Client: The target is a ferritin family protein from Anaerosolibacter sp.: MKGNFDASKLLQTLILLEQTGYSFYLEIASQMEDSKAKNLFVKLAQDEQKHEQIYTDLLTNLQKNQSTEVDVEDAEYLELLISTNFFVTNPEEIEKAKKSYAKEDALAIAEQLERDTIIFLYELMQLNVDLDVKEIQFALAEEKRHLKSILQREFESAIPLLGL

The starting design is a 90-residue minibinder: MSFEELEEALRAVYRMKYTARRMLVDLEDLDDEIEFFIKYFLPGLSEEDKEEILDSFRAKQNEAAKPVEAFLKELRDLDEEIRRLKRRAR

Predicted starting complex, target first:
Amino acid sequence: MKGNFDASKLLQTLILLEQTGYSFYLEIASQMEDSKAKNLFVKLAQDEQKHEQIYTDLLTNLQKNQSTEVDVEDAEYLELLISTNFFVTNPEEIEKAKKSYAKEDALAIAEQLERDTIIFLYELMQLNVDLDVKEIQFALAEEKRHLKSILQREFESAIPLLGL
Amino acid sequence: MSFEELEEALRAVYRMKYTARRMLVDLEDLDDEIEFFIKYFLPGLSEEDKEEILDSFRAKQNEAAKPVEAFLKELRDLDEEIRRLKRRAR
Repeated sequence: MKGNFDASKLLQTLILLEQTGYSFYLEIASQMEDSKAKNLFVKLAQDEQKHEQIYTDLLTNLQKNQSTEVDVEDAEYLELLISTNFFVTNPEEIEKAKKSYAKEDALAIAEQLERDTIIFLYELMQLNVDLDVKEIQFALAEEKRHLKSILQREFESAIPLLGL
Repeated sequence: MSFEELEEALRAVYRMKYTARRMLVDLEDLDDEIEFFIKYFLPGLSEEDKEEILDSFRAKQNEAAKPVEAFLKELRDLDEEIRRLKRRAR
């Protein structure tokens, strides 16, 4: 019998996404000419380290309490969602994308990374497991602020394109 | 329906769950986009006019989100029913 999916695998996936985001935001920052934009992405990278620690602490507490099992319905859905996730299944392509040096591609990848993190957090919150919901809600609010910051940067870039 | 057909039906339900969740995230993005639009394209509006526009769009976003949230709940029920049928097919 294949191993059972549990809530700890979802938390391990979130930790991986935060580690990916950390290195990706630092690479984006290194490519920025504008100091305001550079500082934004350095801050996002620092936030990813904080969020990684939140998920690590949640994982440790979940494993101590042995409350990791999820309903079969949730387990099958989440296993499919994780096993088909681009960032989980393509580590070499992610490293390649960091080196491609196309700013627009990097921002699009960062958007997708934040959206996937938000989706995984919503799914984590729906699970009937013993997790600190306040910590998950805090992390979700933080990741939504990250996505908002990226969207604002993209919106600001579109203003010069319109020739106004 | 065969066990294998019900397995495929569950995978289709999973795809619909993902789609619905993504729609909710996209609706939240629209709230941010209208805020940025007002800030950068309509900076001369009074703060009262800006808040009135934002409140109107937030109300529309909330109304649009409700049927998607209801759809997610119905997908949960469908998942449970398909699993019930799958157990009977074994």

Where do they meet?

Consultant: Mostly along the binder's first helix. It crosses a largely helical target surface, from Glu73 and Tyr77, past Arg115, Ile119 and Glu123, to Leu151, Phe155 and Leu164. All structures and outcomes here are computed, with no experimental test. Each trial alters the best binder so far, the parent.

Client: My claim is that Tyr14Arg with Tyr18Phe beats the parent. Do you agree?

Consultant: I disagree; it is predicted to bind worse. In the parent, Tyr14 hydrogen-bonds to target Glu76 and packs against Tyr77, while Tyr18 rests on target Leu81 and Ile119. The variant has no reliable pose, so its contacts cannot explain the loss.

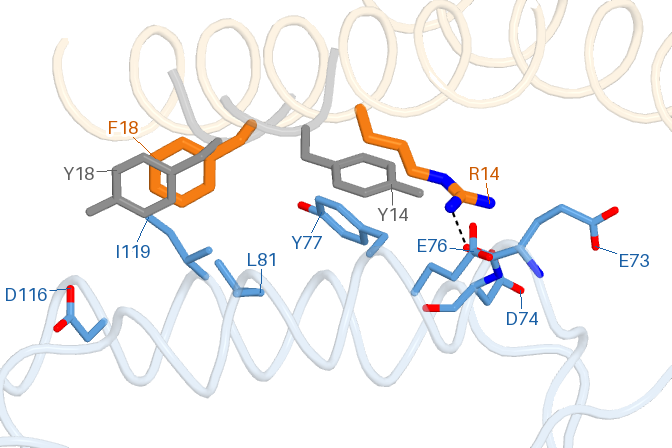
Tyr14Arg and Tyr18Phe near target Glu76, Tyr77, Leu81 and Ile119, with old side chains gray, new ones orange and target residues blue. Each close-up shows one of several predicted models, with close polar atoms joined by dashes; some don't hold up in repeat predictions, and the text doesn't count them.

Client: What should Phe36Met with Phe41Tyr do to target engagement?

Consultant: Probably weaken it. The parent's rings flank target Phe155, with Phe41 also reaching Ile159, Leu162 and Leu164. A hydroxyl may suit that greasy patch poorly, but again the pose is too uncertain to tell.

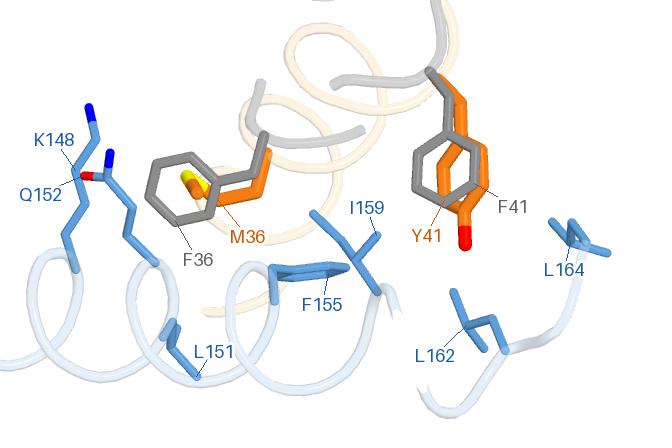
Phe36Met and Phe41Tyr near target Leu151, Phe155 and Leu162.

Client: Which way does affinity move with Asp29Ala and Asp32Trp?

Consultant: Sharply upward, in the prediction. Asp32 touched only target Lys148, whereas Trp32 lies across Lys144, Leu147 and Lys148. Ala29 gives up a salt bridge to target Arg115 and only grazes the surface. Covering leucine and the lysines' hydrocarbon stems with a broad ring plausibly helps, though either substitution could contribute. Both enter the parent.

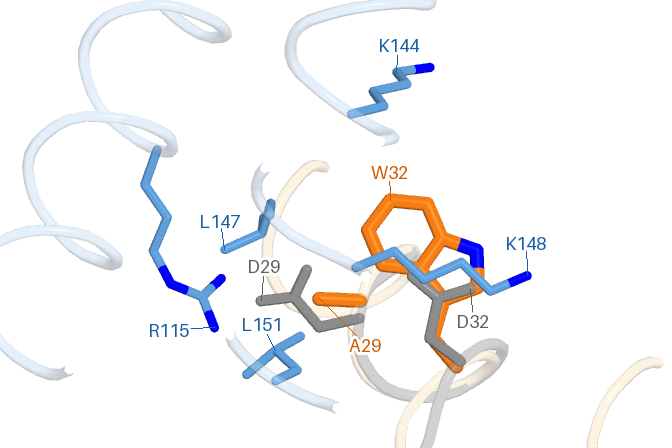
Asp32Trp and Asp29Ala near target Arg115, Lys144, Leu147 and Lys148.

Client: Is Arg83Leu with Arg87Lys an upgrade?

Consultant: No, it is a predicted sideways move, so the parent stays. On the second helix, Leu83 trades a salt bridge with target Asp74 for packing on Val72 and Glu76. Lys87 makes no lasting contact, where Arg87 sat near the like-charged target Lys2. Gains and losses may cancel.

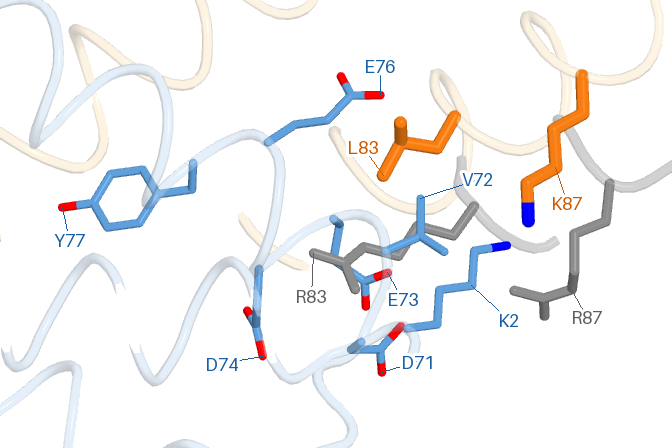
Arg83Leu and Arg87Lys near target Lys2, Val72, Asp74 and Glu76.

Client: Tell me what Arg15Tyr with Glu35Gln does to affinity.

Consultant: It leaves predicted affinity about the same. Arg15 only brushed target Leu80, and Tyr15 packs on Thr84, but Gln35 loses the salt bridge to target Lys148. Neither is kept.

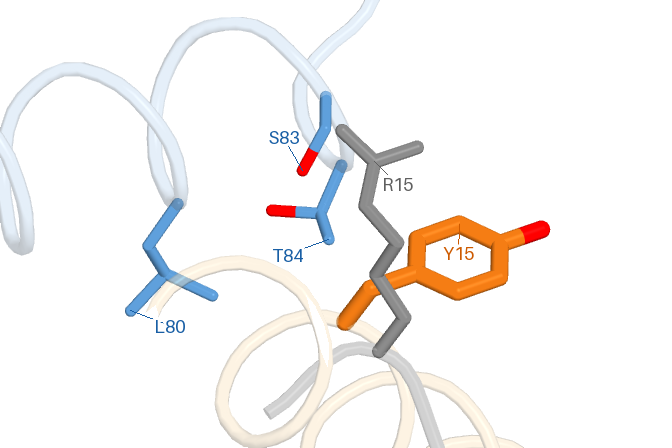
Arg15Tyr near target Leu80 and Thr84.

Client: I claim that Phe36Leu with Ile53Leu is a better binder. Agree or disagree?

Consultant: Agree, it is predicted to bind better. Leu36 lets go of target Lys148 but keeps Leu151, Gln152 and Phe155. Position 53 has no stable target contact either way. Elsewhere, binder Tyr18 gains target Thr84 and binder Val25 gains Ile119, so the helix may seat better. Both substitutions carry forward.

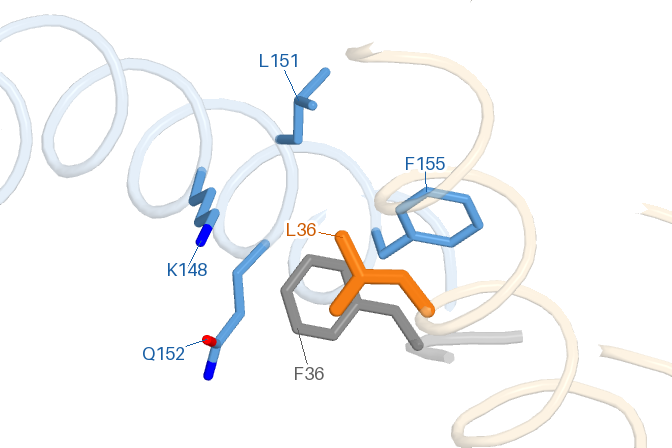
Phe36Leu near target Lys148, Leu151, Gln152 and Phe155.

Client: Predict the consequence of Tyr18Arg with Phe71Tyr.

Consultant: Probably much weaker engagement. Arg18 keeps target Leu81 and hydrogen-bonds to Thr84, but loses Ile119. Position 71 stays off the interface. A flexible, charged chain may cover this nonpolar patch less well than a ring.

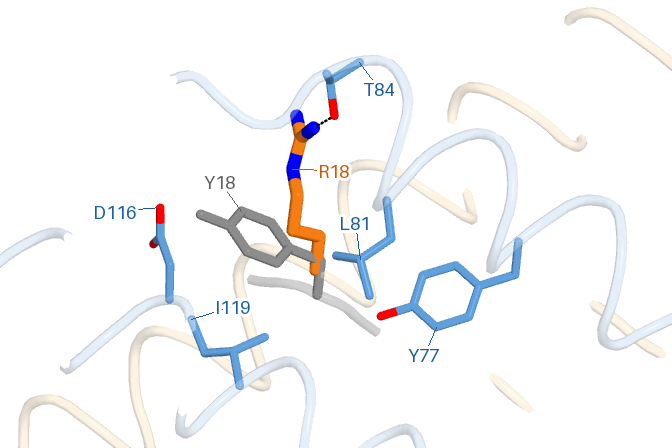
Tyr18Arg near target Leu81, Thr84 and Ile119.

Client: Where does affinity go with Val25Ala and Ala29Val?

Consultant: Steeply downward, as modelled. Val25 nestled against target Ile118, Ile119 and Tyr122, and alanine loses that hold. Val29 adds packing on target Arg115, which seems poor compensation for a hydrophobic anchor.

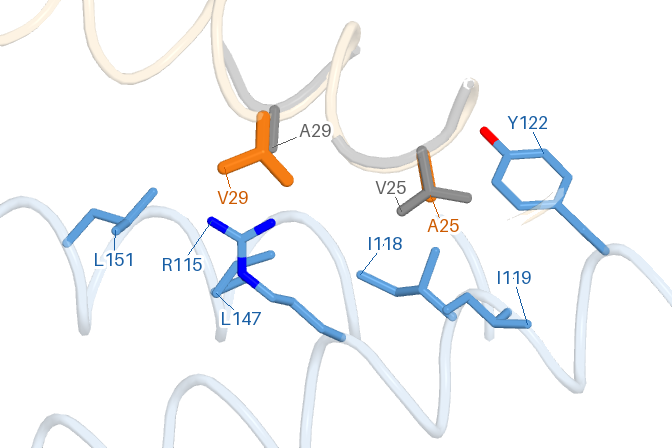
Ala29Val and Val25Ala near target Arg115, Ile118, Ile119 and Tyr122.

Client: Would Arg21Lys with Asp26Glu be an upgrade?

Consultant: No, it is a large predicted downgrade. The salt bridges survive, Lys21 to target Glu123 and Glu26 to target Arg115. But lysine loses arginine's packing on target Ile119 and Tyr122, suggesting that shape matters as well as charge.

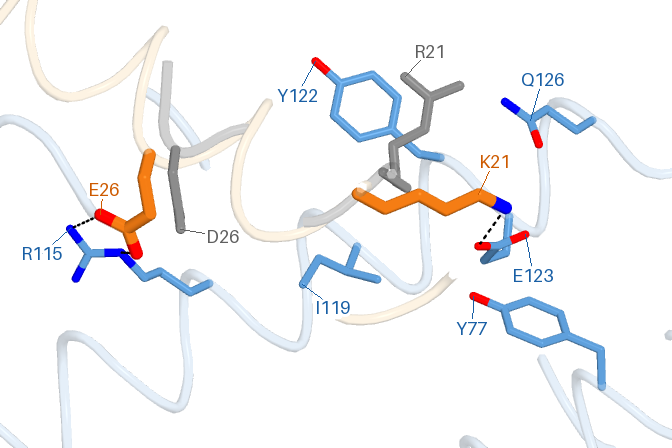
Arg21Lys and Asp26Glu near target Arg115, Ile119, Tyr122 and Glu123.

Client: What do Glu33Ile and Leu36Val do to affinity?

Consultant: They are predicted to lower it. Glu33, though close to target Glu111, paired with Arg115 and packed on Leu151; isoleucine holds neither. The shorter Val36 also loses target Leu151, and the pose shifts. Uncovering that leucine may be part of the cost.

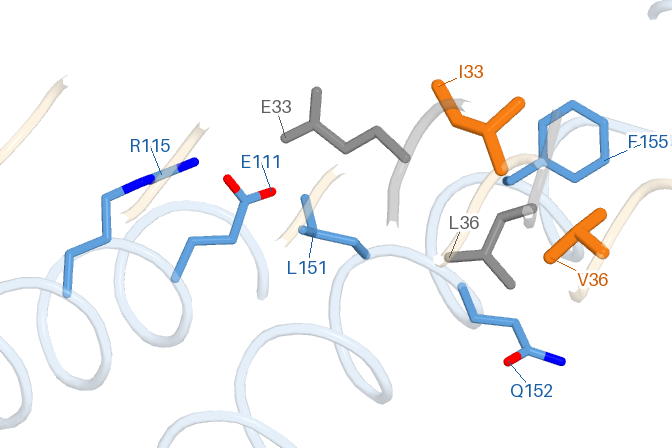
Leu36Val and Glu33Ile near target Arg115, Leu151 and Phe155.

Client: Suppose I say Ala29Glu with Lys86Ser beats the parent.

Consultant: I disagree; predicted binding is far worse. Glu29 gains a salt bridge to target Arg115 and packs on Leu151, while Ser86 loses a bridge to target Glu73. Binder Arg21 and Val25 both slip off target Ile119, so a longer residue at 29 may disturb how the helix sits.

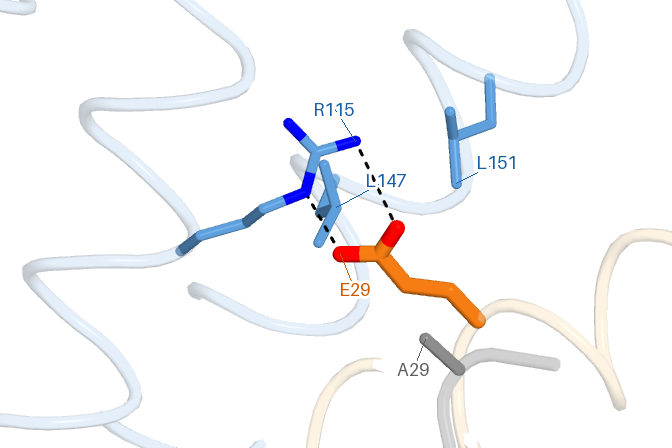
Ala29Glu near target Arg115, Leu147 and Leu151.

Client: What do you expect from Leu10Ile with Tyr18Glu?

Consultant: Probably far weaker engagement. Ile10 loses leucine's packing on target Glu73. Glu18 keeps target Leu81 but loses Thr84 and Ile119. As with arginine, a charge here seems a poor replacement for tyrosine.

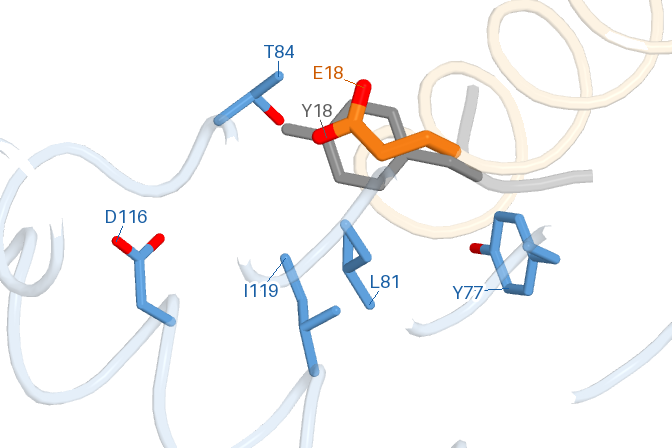
Tyr18Glu near target Leu81, Thr84 and Ile119.

Client: In which direction do Arg21Asn and Glu33Arg move affinity?

Consultant: Far downward, by prediction. Asn21 retains only a hydrogen bond to target Glu123, losing the salt bridge and packing. Arg33 pairs with target Glu111 and Glu154 but sits near the positive Arg115. The new bridges apparently cannot offset these costs.

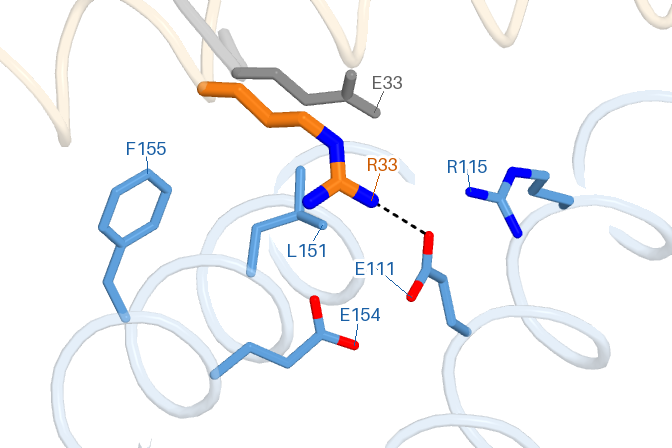
Glu33Arg near target Glu111, Arg115 and Glu154.

Client: Is Val25Glu with Glu33Asp a step up?

Consultant: No, it is a large predicted step down. No dependable pose emerges, so any explanation is tentative. It puts a charge where valine met target Ile118, Ile119 and Tyr122, and shortens the acid that reached target Arg115.

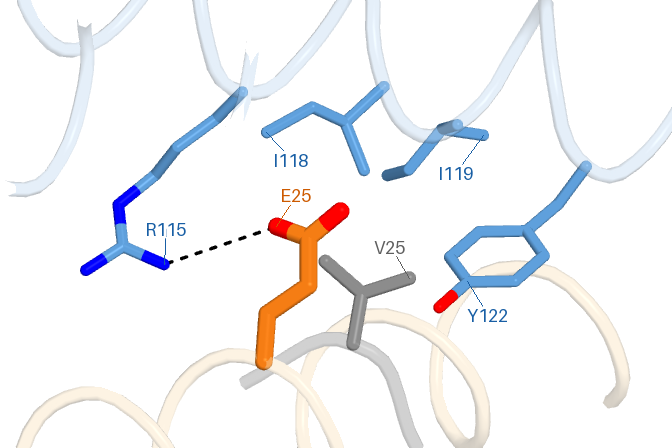
Val25Glu near target Ile118, Ile119 and Tyr122.

Client: Tell me how Lys17Met with Leu36Phe affects affinity.

Consultant: It lowers predicted affinity. Met17 packs on target Tyr77 as lysine did, and Phe36 regains target Lys148. These contacts do not explain the drop. It fits the earlier hint that leucine suits 36, but Met17 could be responsible.

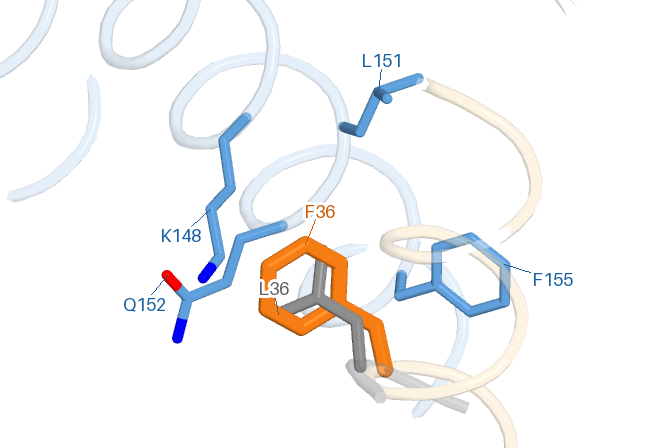
Leu36Phe near target Lys148, Leu151 and Phe155.

Client: I claim Arg15Val with Glu33Asp improves on the parent. Do you agree?

Consultant: No, it is expected to bind much worse. Position 15 skims target Leu80 either way. Asp33 loses the bridge to target Arg115 and hardly reaches Leu151, suggesting that glutamate's extra length matters.

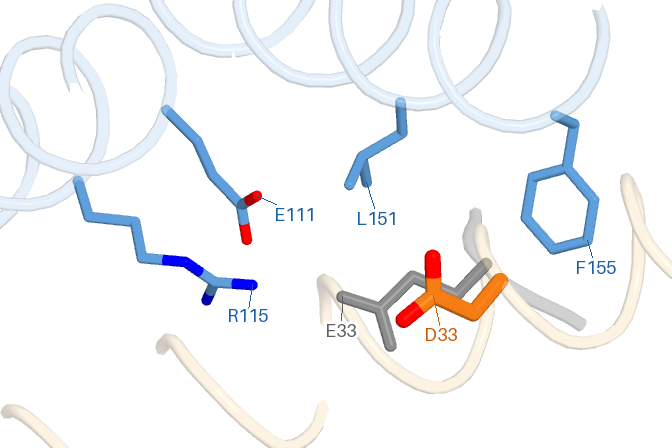
Glu33Asp near target Glu111, Arg115 and Leu151.

Client: Predict the consequence of Asp26Leu with Arg76Asp.

Consultant: Probably much weaker engagement. Leu26 touches target Arg115 but cannot form aspartate's salt bridge. Asp76 loses arginine's bridge to target Glu123 and its packing on Gln126. Either broken charge pair could be costly.

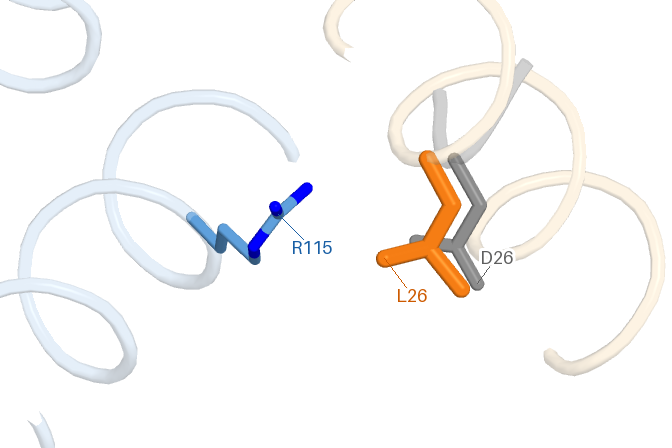
Asp26Leu beside target Arg115.

Client: Which design is best overall?

Consultant: The one carrying Asp29Ala, Asp32Trp, Phe36Leu and Ile53Leu. It has a confidently modelled interface and is predicted to bind far better than the starting design: MSFEELEEALRAVYRMKYTARRMLVDLEALDWEIELFIKYFLPGLSEEDKEELLDSFRAKQNEAAKPVEAFLKELRDLDEEIRRLKRRAR

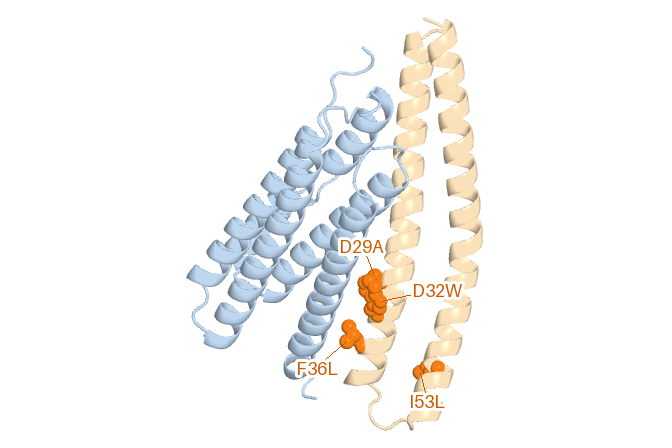
The final complex, with the target pale blue, the binder pale orange and side chains that differ from the start as orange spheres.

Client: So what does this target want from a binder?

Consultant: The predictions favor a hydrophobic stripe along the first helix, though substitutions came in pairs, so individual roles are inferred. Binder Tyr14 covers target Tyr77, Tyr18 spans Leu81 and Ile119, and Val25 meets Ile118, Ile119 and Tyr122. Farther along, the predictions favor a small residue at 29, tryptophan at 32 over target Leu147 and its neighboring lysines, and leucine at 36 against target Leu151. Binder Tyr40 and Phe41 add rings around target Phe155.

Charges need the right reach as well as the right sign: binder Arg21 and Arg76 toward target Glu123, and binder Asp26 and Glu33 toward target Arg115. Avoid charges at 18 and 25, shorter side chains at 21, 25 and 33, and new salt bridges that come at the expense of packing on target Ile119.